# A nanobody against a hemerythrin-like protein

The target is a hemerythrin-like domain-containing protein from Micromonosporaceae, and the binder is a nanobody. Every complex here is a computer model, and every binding outcome is a prediction rather than a measurement.

Target sequence: MAADAISLIEQDHRALETLFDQVKAGDGDRVALVQEITARLAAHARAEESEVYPAIVRAEPGEDEEVEHAEHEHHEAEHLLRKATNLTATAHFEEAFDAFVAAVRHHVEEEEQQILPALRDAVDKATLEKLGAAFEQTRTSLLGTETTAGQSPGDLEQASKTELYEMAKEAEIPGRSTMTKDELTQALRENA

Starting nanobody: QVQLQESGGGLVQAGGSLKLSCTASGLTSYIYAMGWFRQIARKKREFVASITLEDGNTNYLDSVKGRFIISRDDAKNTLYLQMNSLKPEDTAVYYCAASRHLLLVVVPEFYSYWGQGTQVTVSS

Backbone model:
């Protein structure tokens, strides 16, 4: 029996939750786990937006607003993950990561309770299987690429003042524009 | 439907400078990241620089840091790459790219929109 788009999307959601649990438990290499979450989320969201969401709108034009909302939730989750990634070496990581996880969980709940049932009701099983194949092909192709570039420094002592300022901006540290390099480093090491 | 048009390529002697431009048109309100990539014949496109449009965060290929500057004019929907201290190994076709997403902006496979490319040739 061929997997359908709904089951494949739900499997991805469960795989992300396993990675979230590993990060929150302090299991393993935080940088590597965040890199894996980034690759999986990026490929998942793109595959949904390119292969699945258009089919929902074609089958049910009245779902256009819900699909647009889901795309905005993808953007918000990506923004929060990038913020958390930039803070990986800081005391502010856990708070930023928790905000990201909450945004993903909110999106997953709405998608699984509203969007995916609407898709199931709007198309037949053969169409769900075709969408599943397209989703899986796109996601797998993106996951097969090398995705290790563009990371924040892992050591605050090696970061430039410019890099420290960007971290402080992401952490929303007040007064950051007038801080010295040492003041930025200290602020990034302090937990609120 | 996003269209990208590069300009500013050409022939320059080593040590010289060029400024590349890329004008974006169409449905640009959902573009969250832009970048420059380069390609030597029959090789994979290599990341050069990227900028995220909401906050101006930039990334650079290590070999161009300090020599190349990416920037954007939001009012003109134009992306720039100022290339200074050019070397023969910088010779390539340079491509402008754009993404509807923020993640993995240094990876060419994660960009959906591409220009036609502009040739930069650095003679020794």
């Amino acid at each position: 029996m061929a997997a359908d788009a709904i089951s494949l999307i739900e499997q991805d959601h469960r795989a992300l939750e396993t990675l979230f649990d590993q990060v929150k438990a302090g299991d393993g290499d935080r940088v590597a786990l965040v890199q894996e979450i980034t690759a999986r989320l990026a490929a998942h969201a793109r595959a949904e937006e390119s292969e699945v969401y258009p089919a929902i709108v074609r089958a049910e034009p009245g779902e256009d607003e819900e699909v647009e909302h889901a795309e905005h939730e993808h953007h918000e989750a990506e923004h929060l993950l990038r913020k958390a990634t930039n803070l990986t070496a800081t005391a502010h990581f856990e708070e930023a990561f928790d905000a990201f996880v909450a945004a993903v969980r909110h999106h997953v709940e709405e998608e699984e309770q509203q969007i995916l049932p609407a898709l199931r009701d709007a198309v037949d099983k053969a169409t769900l299987e075709k969408l599943g194949a397209a989703f899986e092909q796109t996601r797998t192709s993106l996951l097969g690429t090398e995705t290790t570039a563009g990371q924040s420094p892992g050591d605050l002592e090696q970061a430039s003042k410019t890099e420290l300022y960007e971290m402080a901006k992401e952490a929303e540290i007040p007064g950051r524009s007038t801080m010295t390099k040492d003041e930025l480093t200290q602020a990034l090491r302090e937990n609120a | 439907q996003v269209q990208l048009q590069e300009s500013g390529g050409g022939l320059v002697q080593a040590g010289g400078s060029l400024k590349l431009s890329c004008t974006a048109s169409g449905l640009t309100s959902y573009i969250y990241a832009m970048g420059w990539f380069r390609q030597i014949a029959r090789k994979k496109r290599e990341f050069v620089a990227s900028i995220t449009l909401e906050d101006g965060n930039t990334n650079y290929l290590d070999s161009v840091k300090g020599r190349f500057i990416i920037s954007r004019d939001d009012a003109k929907n134009t992306l720039y790459l100022q290339m200074n201290s050019l070397k023969p190994e910088d010779t390539a076709v340079y491509y402008c790219a754009a993404s509807r997403h923020l993640l993995l902006v240094v990876v060419p496979e994660f960009y959906s929109y591409w220009g036609q490319g502009t040739q930069v040739t650095v003679s020794s």

Residues are numbered sequentially along each chain, without an antibody numbering scheme.

The starting design lays CDR3 across a mostly helical surface. Binder H101 hydrogen-bonds to target E49 and E78, while binder L102 rests against target H75, E78 and H79. Binder L103, L104 and F110 surround target A42, with F110 also reaching target R46 and L142. From CDR1, Y32 touches target H75, and from CDR2, T52 and D55 meet target R82. Each mutant is built on the best design so far, called the reference, and compared with it.

## 1. V106T and F110I

With V106T and F110I in CDR3, predicted binding is stronger. Binder V106 packs against target A149, whereas threonine finds no steady partner. I110 keeps the phenylalanine's packing on target A42, R46 and L142, so an aromatic ring appears unnecessary, though the backbone hydrogen bond to R46 is lost.

Nearby, binder R100 gains a salt bridge to target E49, and the backbone bond from binder L103 to target R46 gives way to one from binder E109. Binder L104 trades target T38 for A39. The gain may come from this resettling of the loop, but neither substitution can be credited alone. This mutant becomes the reference.

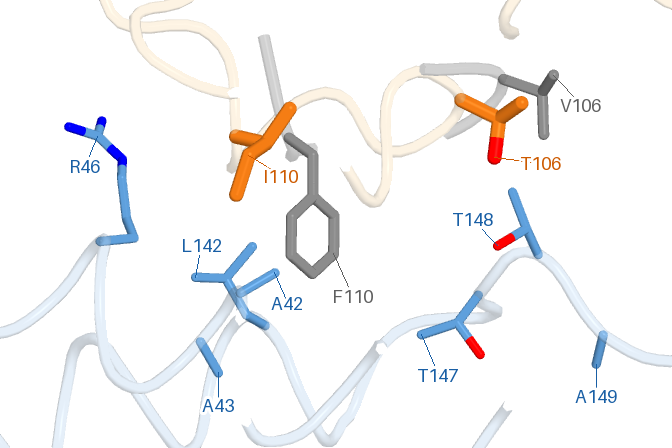
F110I and V106T near target A42, R46, L142 and A149, with old side chains in gray, new ones in orange and target residues in blue. Each close-up shows one of several predicted models, with close polar atoms joined by dashes; the description keeps to bonds found in a majority of the models.

## 2. L103A and S112G

L103A with S112G makes predicted binding far weaker, and the model cannot place the nanobody reliably. In the reference, binder L103 packs against target T38, A42 and E78, and binder S112 hydrogen-bonds to target R46. Alanine removes most of a nonpolar side chain and glycine removes a hydroxyl, so either loss could matter.

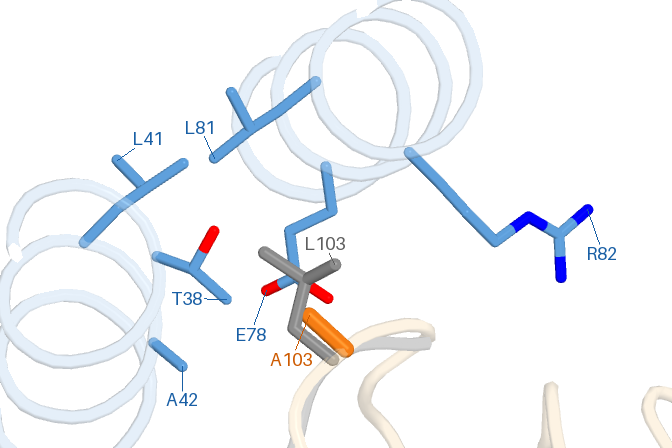
L103A, overlaid on the reference pose, with target T38, L41, A42 and E78.

## 3. H101D and L102K

Predicted binding is much weaker for H101D and L102K, with no trustworthy arrangement of the complex. Binder H101 normally lies against target A45 and R46 and hydrogen-bonds to target E78, an acid that would probably repel aspartate. Lysine puts a charge where binder L102 offers a compact nonpolar surface to target H75, E78 and H79.

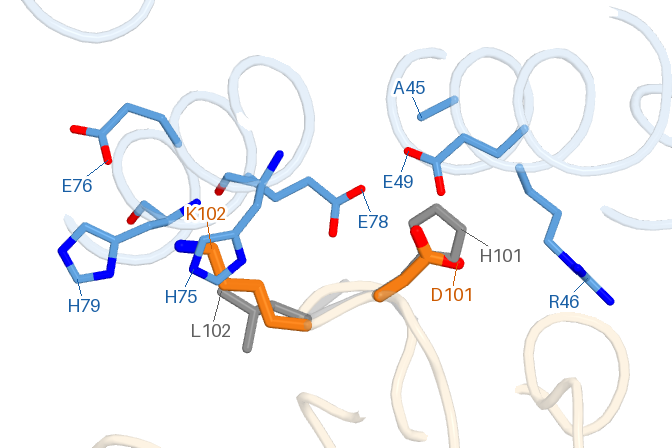
H101D and L102K, superposed on the reference pose, beside target R46, H75, E78 and H79.

## 4. D55E and H101N

The pair D55E and H101N gives far weaker predicted binding and an uncertain placement. In CDR2, D55 forms a salt bridge with target R82, and glutamate keeps the charge but lengthens the reach. Asparagine at binder position 101 can still donate a hydrogen bond, but lacks the ring that fits among target A45, R46 and E78. Shape may count alongside polarity.

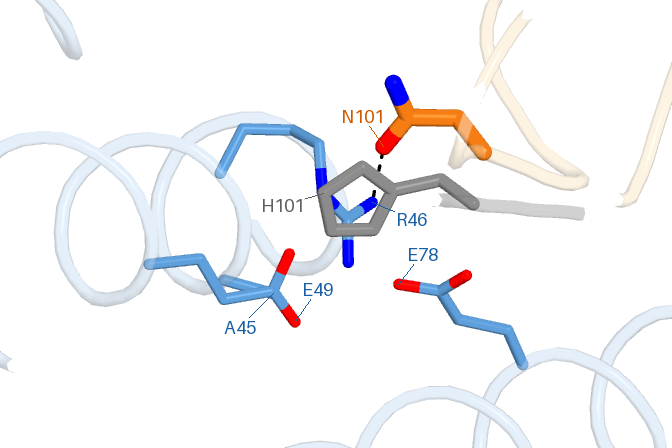
H101N among target A45, R46, E49 and E78.

## 5. Y32D and L102F

When Y32D accompanies L102F, predicted binding is much weaker and no dependable pose emerges. Both original binder residues pack on target H75. Aspartate removes the aromatic surface from CDR1 and brings negative charge toward an acid-rich face. Phenylalanine stays hydrophobic, but may be too broad for the space beside target H75, E78 and H79.

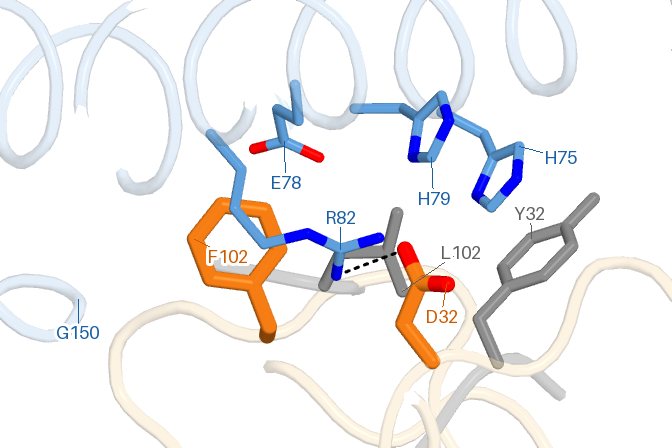
L102F and Y32D with target H75, E78, H79 and R82.

## 6. L103Y and I110M

L103Y and I110M leave predicted binding far weaker, with the nanobody's position unresolved. The two reference side chains share target A42. A tyrosine at binder position 103 may fit poorly between target T38 and E78, while methionine swaps the branched isoleucine against target R46 and L142 for a more flexible chain.

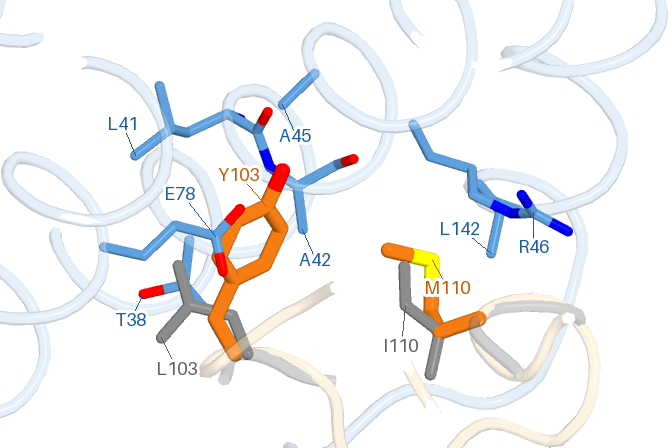
L103Y and I110M, laid onto the reference pose, near target T38, A42, R46, E78 and L142.

## 7. I110L and Y111F

Predicted binding becomes much weaker with I110L and Y111F, and the docking is unreliable. Leucine merely moves the branch point of binder I110, which packs on target A42, R46 and L142. Phenylalanine removes the hydroxyl from binder Y111, which only grazes target R46. These contacts do not explain so large an effect, especially as position 110 accommodates phenylalanine in the starting design.

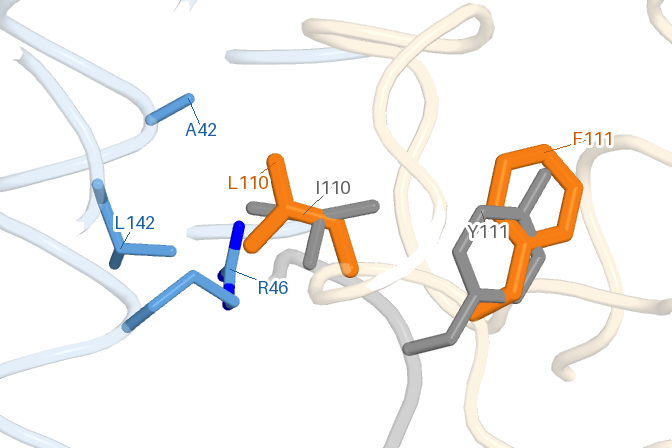
I110L and Y111F beside target A42, R46 and L142.

## 8. N57W and L104W

For N57W with L104W, predicted binding is far weaker. In CDR2, N57 just brushes target R82, whereas W57 packs on target R82, N86, E166 and E170. In CDR3, W104 keeps the leucine's contacts with target A39 and A42 and extends to target L142, L143 and T147. Binder L103 also picks up target L41.

However, binder E109 and I110 both lose target L142, suggesting that W104 displaces them. W57 may also pay a cost for covering charged groups. Touching more of the target does not ensure a better fit.

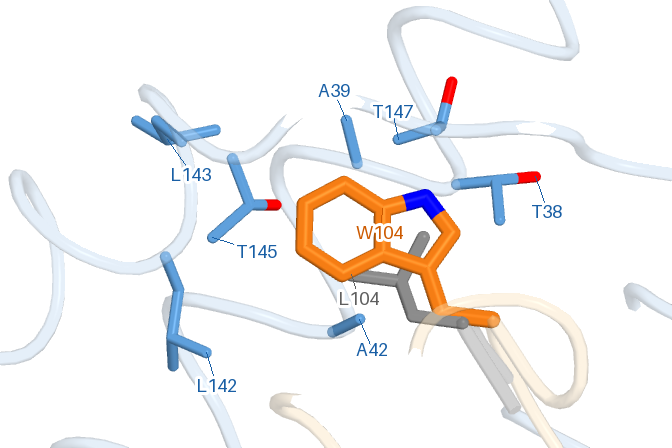
L104W with target A39, A42, L142, L143 and T147.

## 9. L102Y and V107L

Combining L102Y and V107L results in much weaker predicted binding, without a credible pose. Tyrosine is the second aromatic tried at binder position 102, and again a ring may crowd target H75, E78 and H79. Binder V107 only skims target L142 and the T145 to T147 loop, so its contacts say little about the effect of leucine.

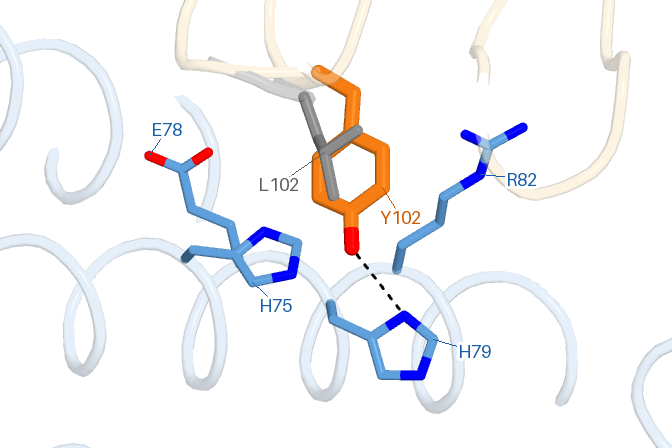
L102Y against target H75, E78, H79 and R82.

## 10. H101M and L103R

Predicted binding is far weaker under H101M and L103R, and the model settles on no convincing complex. Methionine cannot reproduce the side-chain hydrogen bond from binder H101 to target E78. Arginine might in principle pair with that acid, but it brings a long, charged group to where leucine packs against target T38 and A42.

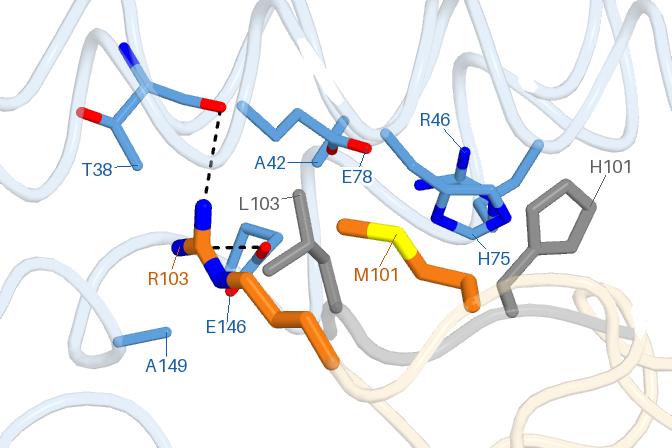
L103R and H101M near target T38, A42, R46, H75 and E78.

## 11. Y32F and R100Y

Y32F plus R100Y yields much weaker predicted binding and leaves the orientation in doubt. Phenylalanine retains the ring that binder Y32 sets against target H75. Tyrosine, however, cannot replace the salt bridges from binder R100 to target E49 and E71. The lost charge is the likelier cause, although it is not tested alone.

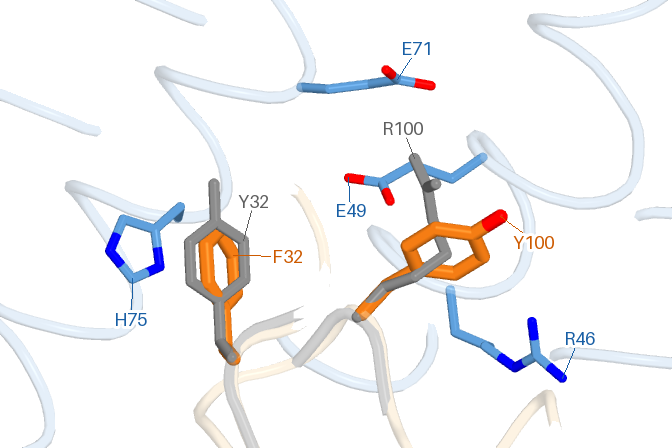
R100Y and Y32F, overlaid on the reference pose, with target E49, E71 and H75.

## 12. L103I and V107M

With L103I and V107M, predicted binding is far weaker and no pose can be trusted. Isoleucine matches leucine in size but branches closer to the backbone. This could disturb the packing of binder position 103 on target T38 and A42, or its backbone hydrogen bond to target E78. Methionine at the lightly engaged binder position 107 may also contribute.

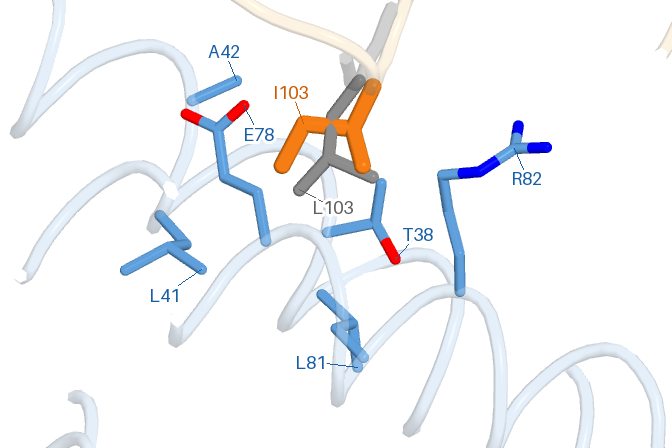
L103I among target T38, L41, A42, E78 and L81.

## 13. R100I and Y111K

Predicted binding comes out much weaker for R100I and Y111K, with no well-defined placement. Isoleucine, like tyrosine before it, removes the binder's positive charge beside target E49 and E71. Lysine at binder position 111 adds a charge near target R46 instead, where repulsion is possible.

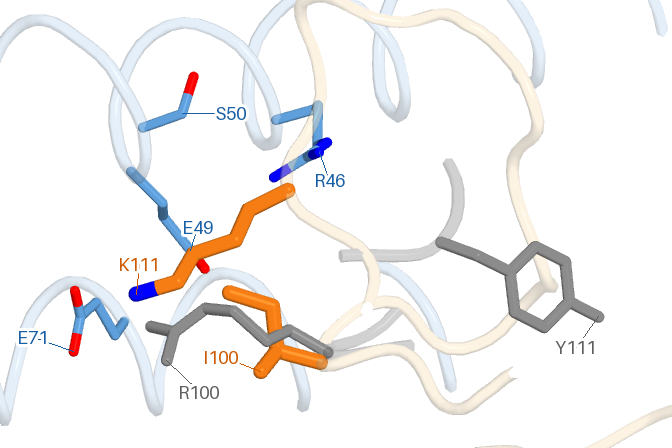
R100I and Y111K, superposed on the reference pose, near target R46, E49 and E71.

## 14. D55E and L104D

D55E together with L104D makes predicted binding far weaker, and the modelled arrangement is unreliable. Binder L104 covers target A39 and A42, whose methyl groups offer aspartate no polar partner. D55E again lengthens the acid facing target R82, but its own effect remains unknown because it always comes with another substitution.

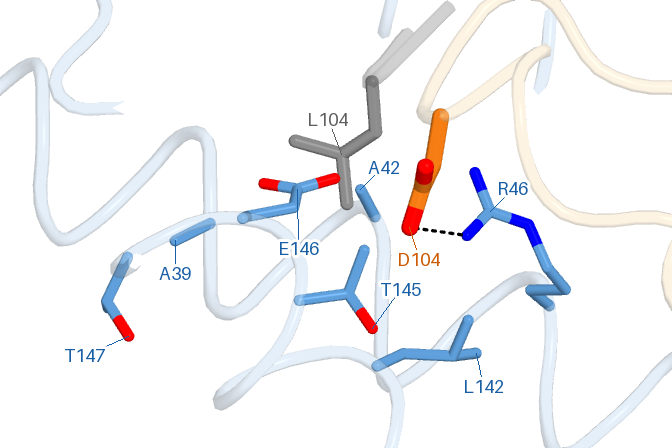
L104D beside target A39, A42, R46 and L142.

## 15. T52I and L102I

With T52I and L102I, predicted binding is stronger. In CDR2, T52 has only a glancing contact with target R82 in the reference, whereas I52 packs against it. Binder I102 keeps the leucine's contacts with target H75, E78 and H79 and its backbone hydrogen bond to E78, and it also reaches R82.

Arginine has a nonpolar stem, which the two isoleucines plausibly cover while binder D55 pairs with its charged tip. Their separate contributions are unknown. This mutant becomes the reference.

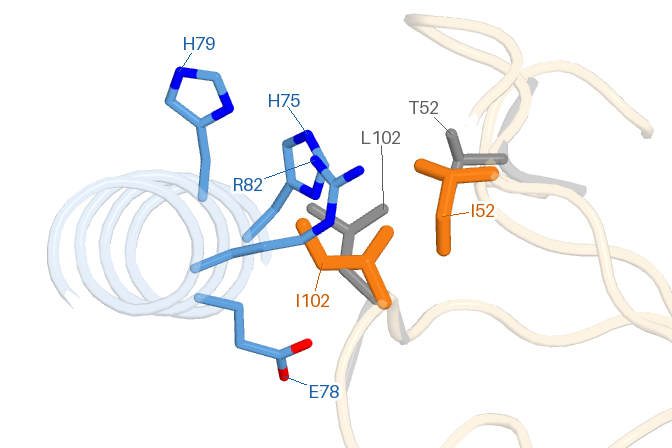
L102I and T52I with target H75, E78, H79 and R82.

## The final design

The best design is mutant 15, which carries T52I, L102I, V106T and F110I. Its predicted binding is far stronger than that of the starting nanobody, and its interface is modelled with confidence.

Final nanobody: QVQLQESGGGLVQAGGSLKLSCTASGLTSYIYAMGWFRQIARKKREFVASIILEDGNTNYLDSVKGRFIISRDDAKNTLYLQMNSLKPEDTAVYYCAASRHILLVTVPEIYSYWGQGTQVTVSS

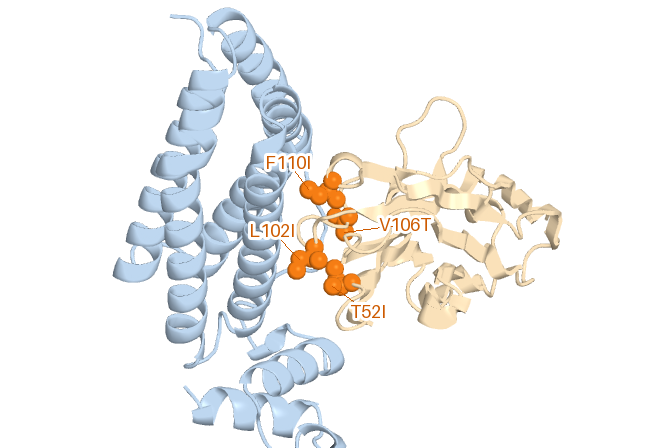
The final complex, with the target in pale blue, the binder in pale orange and side chains that differ from the start as orange spheres.

## What this target wants from a binder

The predictions favor a CDR3 that combines snug aliphatic packing with well-placed polar groups. Binder L103, L104 and I110 cover the patch around target A42, extending to target T38, A39 and L142. Binder position 102 suits leucine or isoleucine against target H75, E78 and H79. The best design uses isoleucine at both 52 and 102 to flank target R82.

On the polar side, the models favor keeping binder R100 for target E49 and E71, binder H101 for target E78, and binder D55 for target R82. Binder S112 and the backbone of binder E109 hold target R46. At the edge, binder Y32 packs on target H75, while binder Y30 and E54 hydrogen-bond to target E68 and H79, respectively.

The predictions argue against charges or bulky rings at binder positions 102 to 104, removing the charge at 100, and replacing H101 or L103. Even conservative pairs can fare badly. Since every substitution is tested with a partner, these preferences are inferences about each position.